Side-chain changes in a minibinder against a putative addiction module antidote protein

The target is a putative addiction module antidote protein from Gammaproteobacteria: MARNVRATHNEHLRDPEIAAEYLSEALQDGEAAVILMALRNIAEAQEDGISGLAQRSELGRESMYKMLSAAGNPKLSSFTKVIRGLGLKLKVESDFEHRPAI

The starting binder, our first template, is: HKMTKQEIFEMKKEMALAISKEYIYLLENVGPSPDMDELDRKFYIEISKQNVALLERPDVSATAVDLALDEAENWLEKYLKASQ

Predicted starting complex, target first:
Amino acid sequence: MARNVRATHNEHLRDPEIAAEYLSEALQDGEAAVILMALRNIAEAQEDGISGLAQRSELGRESMYKMLSAAGNPKLSSFTKVIRGLGLKLKVESDFEHRPAI
Amino acid sequence: HKMTKQEIFEMKKEMALAISKEYIYLLENVGPSPDMDELDRKFYIEISKQNVALLERPDVSATAVDLALDEAENWLEKYLKASQ
């Protein structure tokens, strides 16, 4: 937990492999505020900051800030744009521990 | 004395609250850091206030506390460094 969701604004979160693990742990938590906090921490680590990420994600700065708000309920389209802007992709896997019985 | 998981959780929550409130105070009463425009200042105040509200919930998760602490530490550190 601490290593995988430990938010740092050092060069580790710029590494796409580390960022992917970090965000994946937050996504497993499932609470929107937690997911957005993880996403904000990754965005803050970007060399060009949140403003540069907004540009790469094809979002205006205000739209990016609204999406990253803890009180926000982000549009799925905005979320996927940010994931792409980070150089990440979403992948869904079967969860053997929570699979329904056949 | 080895701290329990609950003691570490409470310490992190207290730290995250204190740092977030200090950051809000600085942004509202001292002003933005030189690297911050009005949209940035508004965003960081708003999110820091939301984080304080989240941290004050009786059901706040350890993950939420960890992330909020990391966020608050990063933002206050950047603010202080930019203001030197």
């Amino acid at each position: 937990m601490a290593r995988n969701v430990r938010a740092t604004h050092n060069e580790h979160l710029r590494d796409p492999e580390i960022a992917a693990e970090y965000l994946s742990e937050a996504l497993q938590d499932g609470e929107a505020a937690v997911i957005l906090m993880a996403l904000r921490n990754i965005a803050e680590a970007q060399e060009d900051g949140i403003s540069g990420l907004a540009q790469r994600s094809e979002l205006g700065r205000e739209s990016m800030y609204k999406m990253l708000s803890a009180a926000g309920n982000p549009k799925l389209s905005s979320f996927t744009k940010v994931i792409r802007g980070l150089g990440l992709k979403l992948k869904v896997e079967s969860d053997f521990e929570h699979r329904p019985a056949i | 004395h080895k701290m329990t998981k609950q003691e570490i959780f409470e310490m992190k929550k207290e730290m995250a609250l204190a740092i977030s409130k200090e950051y809000i105070y600085l942004l509202e009463n001292v002003g933005p850091s030189p690297d911050m425009d009005e949209l940035d200042r508004k965003f960081y105040i708003e999110i820091s206030k939301q984080n304080v509200a989240l941290l004050e919930r009786p059901d706040v998760s350890a993950t939420a506390v960890d992330l909020a602490l990391d966020e608050a530490e990063n933002w206050l550190e950047k603010y202080l460094k930019a203001s030197q």

Every structure and binding outcome here comes from computation, and none has been measured.

1. Is it true, as my colleague thinks, that the variant with R57E and L67M is predicted to bind more poorly than the template? No, it is predicted to bind more strongly. Leu67, on the binder's third helix, lies against the target's Tyr22, Val34 and Met37. The longer, more flexible methionine gives up Val34 but also reaches the target's Glu25, Ala26 and Ala38, and its backbone hydrogen-bonds to Asn41. Meanwhile, reversing the charge at binder loop position 57 removes a salt bridge to the target's Glu31. The methionine's broader fit plausibly outweighs that loss, though this variant alone cannot separate the changes. Both go into the new template.

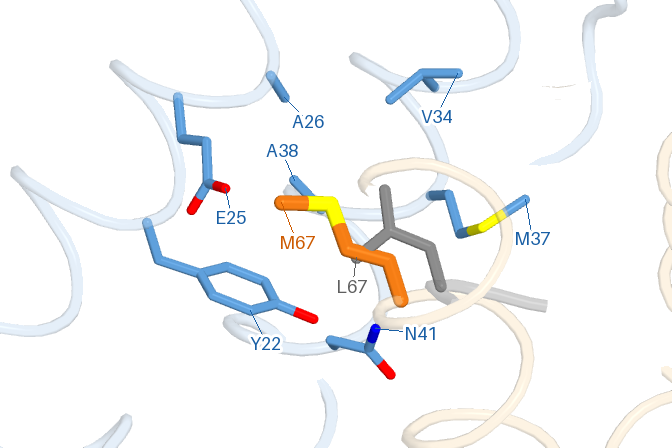
L67M is shown with the old side chain in gray, the new one in orange and target residues, including Tyr22, Ala26, Met37 and Ala38, in blue. Only one of the repeated predictions is pictured each time, with dashes for its possible hydrogen bonds; only those that persist from model to model count as bonds in the text.

2. Should we consider the D70S variant a downgrade from the template? Yes, the prediction is a downgrade. Asp70, on the binder's third helix, touches the target's His9 and hydrogen-bonds to its Tyr22, while the shorter, uncharged serine finds no lasting partner. Binder Leu54 gains a contact with target Ala33, but binder Ser61, Thr63 and Met67 lose theirs with target Asp29, Glu25 and Ala26, respectively. The cost may lie in this wider loosening more than in any single bond. We keep Asp70.

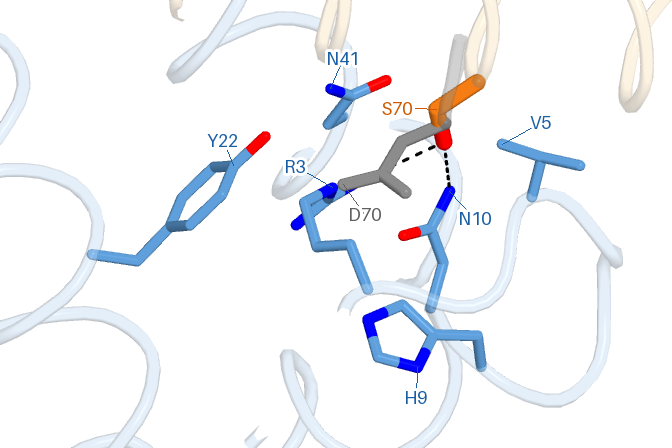
D70S is shown with target residues including His9, Asn10 and Tyr22.

3. What happens to binding when the binder carries K81D? Predicted binding stays level. Position 81 lies near the end of the binder's third helix, where neither lysine nor aspartate steadily engages the target, which probably explains why even a charge reversal is tolerated. The template keeps Lys81.

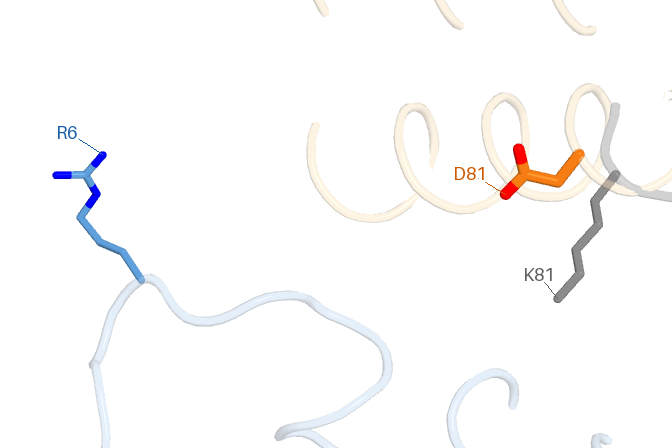
K81D is shown with the target's Arg6.

4. Suppose I am deciding whether to order the A68L variant: should I expect better or worse binding than the template's? Worse; computed binding drops. Ala68, on the binder's third helix, rests against the target's Met37, and leucine reaches nothing more. Binder Ser61 loses its hydrogen bond to target Asp29, and binder Thr63 and Met67 slip away from target Glu25 and Ala26. The added bulk seems to disturb how the helix sits, so Ala68 stays.

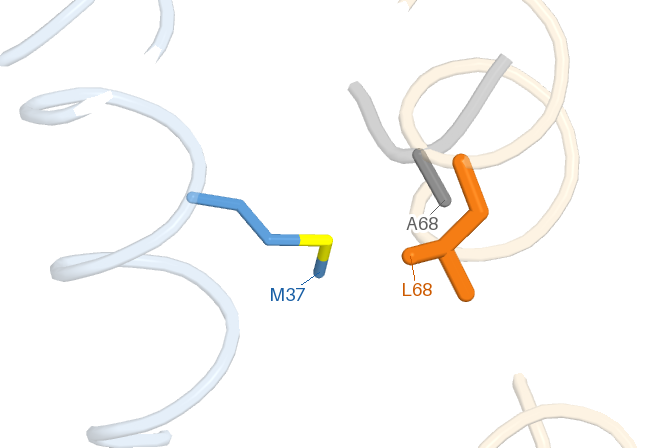
A68L is shown with the target's Met37.

5. Is the variant with L69H and E77D expected to bind worse? No, about equally in the model. Both positions are on the binder's third helix. Residue 69 has no stable contact before or after, and shortening Glu77 removes a contact with the target's Arg6. Hydrogen bonds from binder Asp70 to target Tyr22 and from the backbone of binder Glu71 to target Asn41 also disappear. Apparently neither is essential, so the Tyr22 bond alone is unlikely to explain D70S. Neither change is kept.

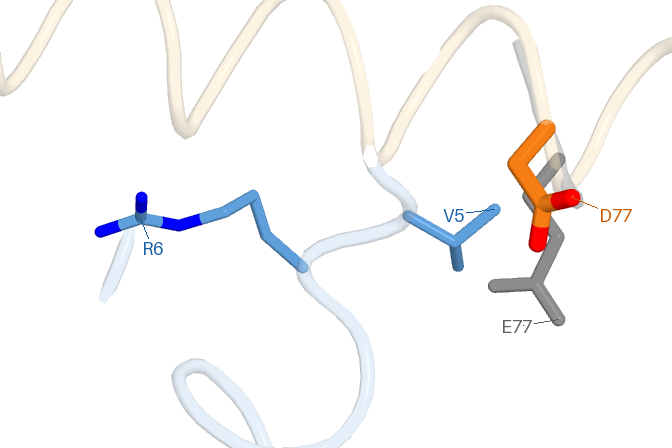
E77D is shown with the target's Val5 and Arg6.

6. My colleague expects the K78H variant to bind more poorly than the template; would you agree? The model does not, and finds binding comparable. Lys78, late in the binder's third helix, forms a salt bridge with the target's Glu44, and histidine puts nothing in its place. Such a pair may be worth little when water competes for both charges. We continue with Lys78.

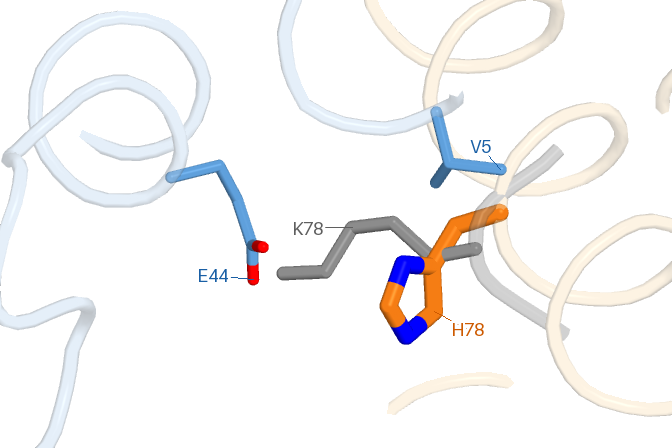
K78H is shown with the target's Val5 and Glu44.

7. Does the F43Y variant count as a downgrade? No, it is predicted to be essentially a lateral move. On the binder's second helix, either ring nestles against the target's Tyr65, Leu68 and Ser69. The shared aromatic surface presumably does the work, since the added hydroxyl picks up no hydrogen bond. Phe43 remains.

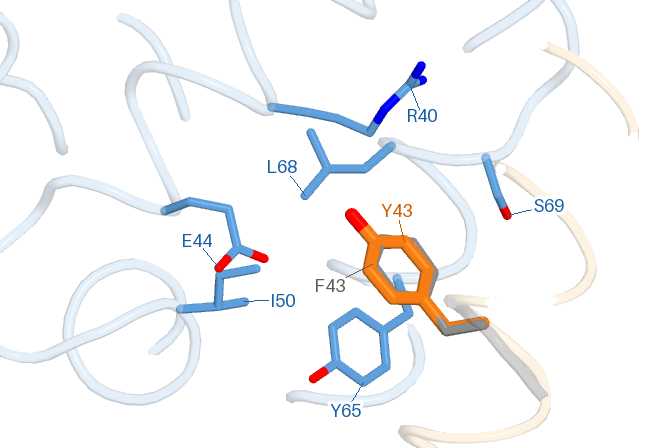
F43Y is shown with target residues including Tyr65, Leu68 and Ser69.

8. What becomes of binding when the binder carries M67V? It is predicted to deteriorate sharply. Valine retains the target's Tyr22 and Met37 and the backbone hydrogen bond to Asn41, but no longer meets Glu25, Ala26 or Ala38. Binder Thr63 also parts from target Glu25. Valine is probably too short to fill this site, and its branch next to the backbone is less suited to a helix. Met67 stays.

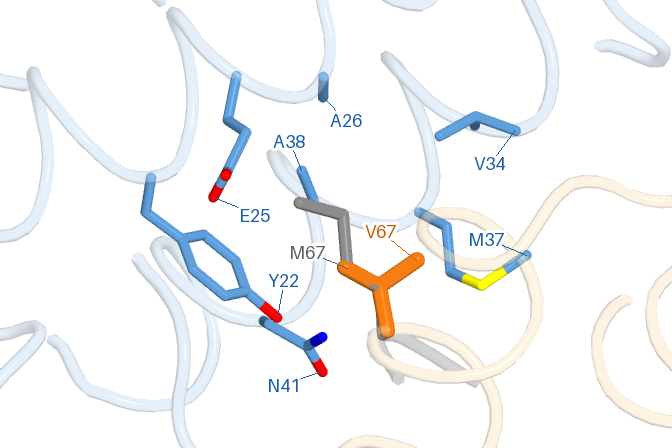
M67V is shown with target residues including Tyr22, Glu25, Ala26, Met37 and Ala38.

9. If I ordered the M67H variant, should I expect it to bind better or worse than the template? Worse; modelled binding falls. Histidine touches only the target's Tyr22 and Met37 and lacks the backbone bond to Asn41. Binder Ser61, Thr63 and Asp70 also lose contacts with target Asp29, Glu25 and Tyr22, respectively. A rigid, polar ring likely cannot follow this largely nonpolar surface as methionine does. We again keep Met67.

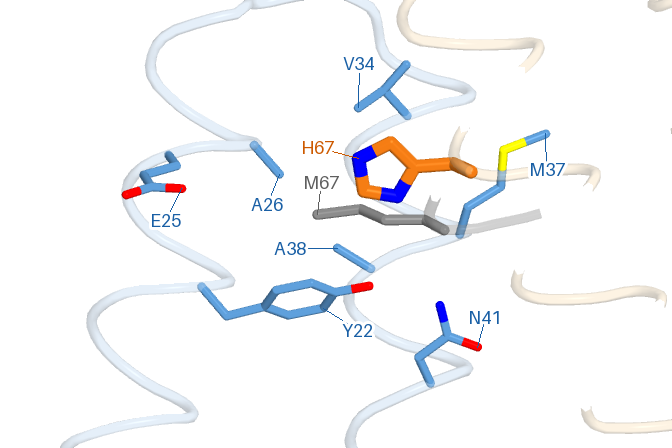
M67H is shown with target residues including Tyr22, Met37 and Asn41.

10. Will the variant with N51W and A64W come out worse? Yes, its predicted binding is far worse. In the template, Asn51 on the binder's second helix hydrogen-bonds to the target's Arg40, and Ala64 on the third just grazes the target's Val34 and Met37. The variant cannot be placed reliably on the target, so we have no new contacts to read. The large tryptophans may crowd the interface, and the Arg40 bond may be missed, but we cannot divide the blame. Both changes are dropped.

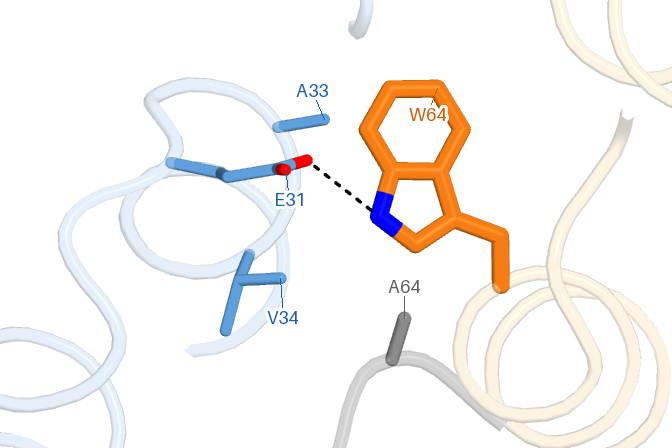
A64W is shown with the target's Glu31, Ala33 and Val34.

11. Should we call the variant with Q50E and M67I a downgrade? Yes, the computed downgrade is large. On the binder's second helix, Gln50 hydrogen-bonds to the backbone of target Ser69, whereas glutamate touches target Ala70 and bonds to its backbone instead. Binder Ile67 keeps most of methionine's partners but misses the target's Glu25 and Ala26. Binder Thr63 also leaves Glu25, and binder Glu71 loses some of its hold on target Arg40 and Asn41. The resemblance to valine suggests trouble with a branched, shorter side chain at 67, but Q50E may contribute. The template is unchanged.

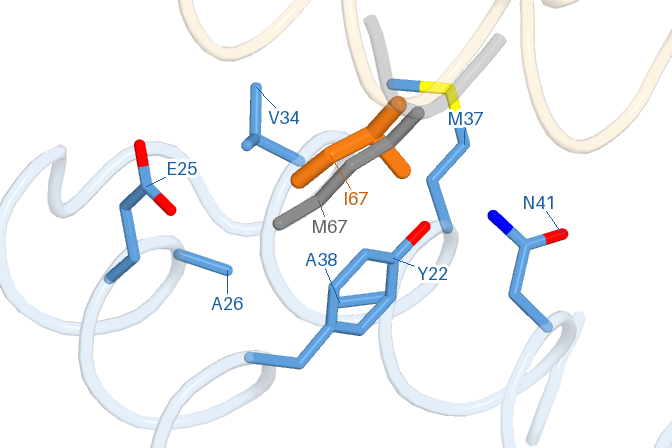
M67I is shown with target residues including Tyr22, Glu25, Ala26 and Met37.

12. What happens when the binder carries I47K and E71D? Predicted binding deteriorates greatly. Both original residues meet the target's Arg40: Ile47 leans on it and on target Ser69 from the binder's second helix, and Glu71 forms a salt bridge with it from the third. No dependable arrangement emerges for the variant, so we can only infer a cause. Lysine would bring positive charge beside the arginine, and aspartate may be too short to preserve the bridge. Either or both could be responsible, and neither is carried forward.

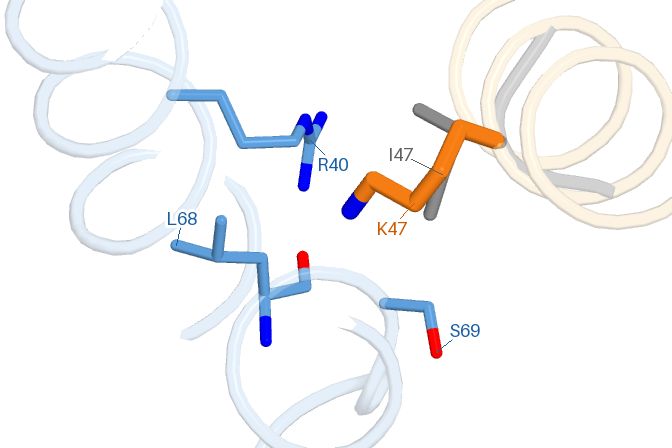
I47K is shown with the target's Arg40, Leu68 and Ser69, with the variant overlaid on the template's pose.

13. Before ordering the L69E variant, would you expect better or worse binding? Neither; the prediction is about the same. Like leucine and histidine before it, glutamate at this third-helix position makes no persistent contact, so the target probably has little preference here. The template retains Leu69.

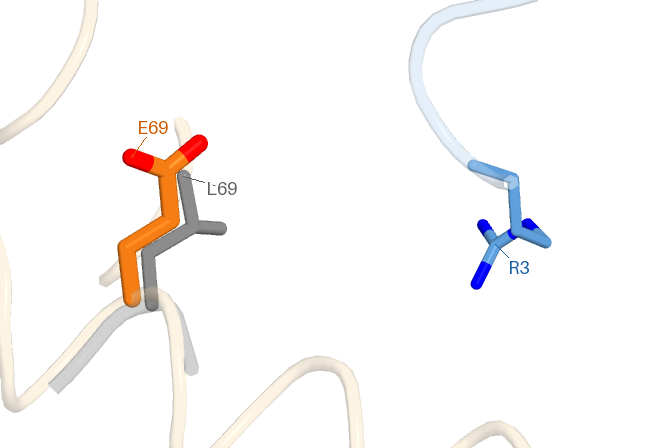
L69E is shown with the target's Arg3.

14. Is the E57R variant expected to bind worse? No, it is predicted to bind better. Glu57 in the binder's loop has no steady partner, while arginine restores the starting binder's salt bridge to the target's Glu31. Pairing opposite charges is the likely benefit. This variant differs from the start only by L67M, so we can now credit methionine with the gain in the first variant. Arg57 joins Met67 in the template.

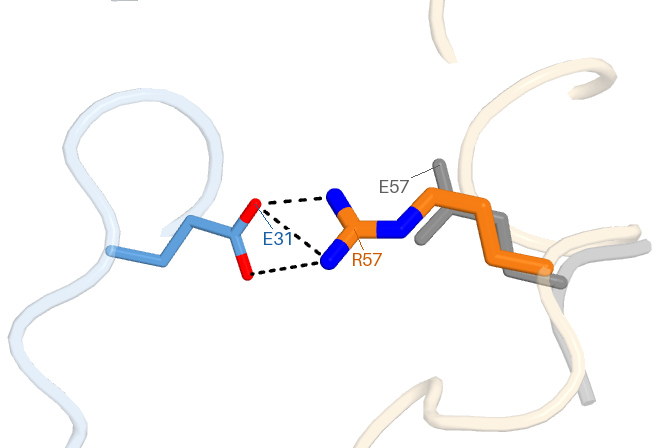
E57R is shown with the target's Glu31.

15. My colleague believes the A68F variant will be modelled as a poorer binder than the template; is that so? Yes, and by a wide margin. Phenylalanine, like alanine, touches only the target's Met37. Binder Leu54 and Glu71 gain contacts with target Ala33 and Asn41, but the hydrogen bonds from binder Asp70 to target Tyr22 and from the Glu71 backbone to Asn41 vanish. Those bonds go without penalty in the fifth variant, so the contacts do not explain so large a drop. Taken with A68L, the result suggests there is little room here. Ala68 stays.

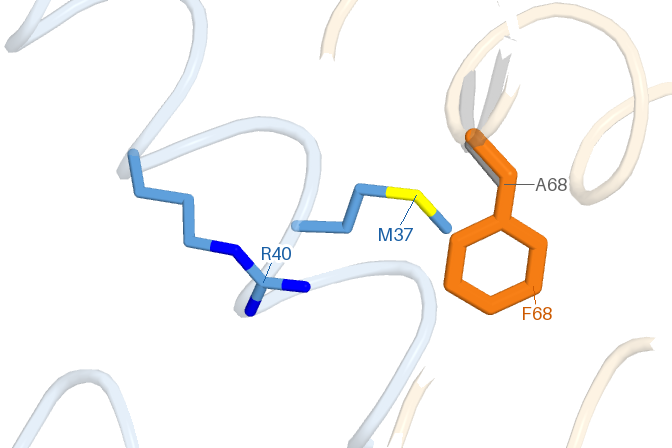
A68F is shown with the target's Met37 and Arg40.

16. Would you judge the W75H variant a downgrade from the template? It is in fact a predicted upgrade. Trp75, on the binder's third helix, lies against the target's Arg40 and Glu44. Histidine leaves Arg40 but stays against Glu44 and hydrogen-bonds to it, as binder Asn74 now does too. In exchange, Glu44 loses its hydrogen bond with binder Tyr44 and its salt bridge with binder Lys78, and comes close to the like charge of binder Glu71. On balance, a compact polar ring seems to suit this charged patch better than a bulky indole. His75 is kept.

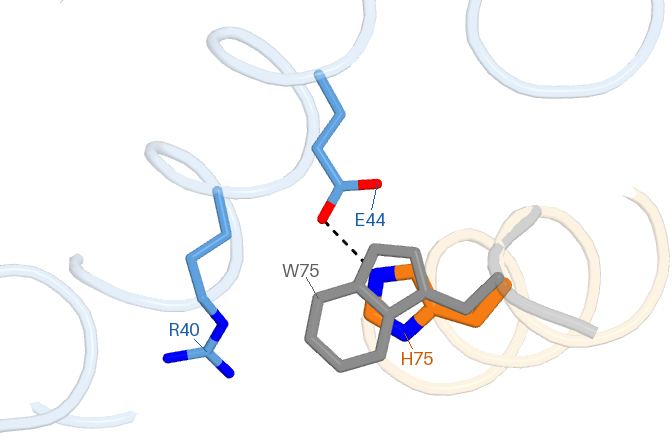
W75H is shown with the target's Arg40 and Glu44.

The best design overall carries L67M and W75H. Its interface is modelled with confidence, and it is predicted to bind far better than the start.

Its sequence is: HKMTKQEIFEMKKEMALAISKEYIYLLENVGPSPDMDELDRKFYIEISKQNVALLERPDVSATAVDMALDEAENHLEKYLKASQ

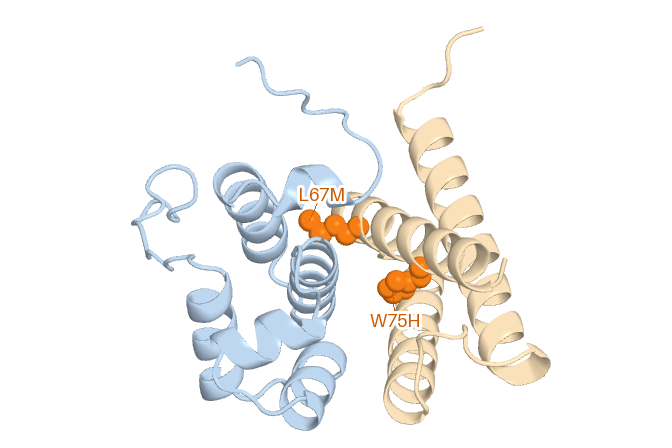
The whole final complex is shown with the target in pale blue, the binder in pale orange and the side chains changed by L67M and W75H as orange spheres.

What, then, does this target want from a binder? On the third helix, the predictions favor a long, flexible, nonpolar side chain at 67, with methionine reaching among the target's Tyr22, Ala26, Met37 and Ala38. They also favor a small alanine at 68, aspartate over serine at 70, and histidine at 75 to hydrogen-bond with target Glu44. In the preceding loop, they prefer arginine at 57, opposite target Glu31.

On the second helix, either phenylalanine or tyrosine serves at 43. Binder Ile47, Asn51 and Glu71 surround target Arg40 with a nonpolar surface, a hydrogen bond and a negative charge, and look worth preserving, although each is changed only alongside another residue. Binder Asp37 and Asp40 pair with target Arg61 in the model, but their importance is untested. Binder positions 69, 77, 78 and 81 tolerate the changes tried.

The predictions argue against bulk at 68, branched side chains or histidine at 67, and negative charge at 57. They also disfavor tryptophans at 51 and 64 together, and lysine at 47 combined with aspartate at 71.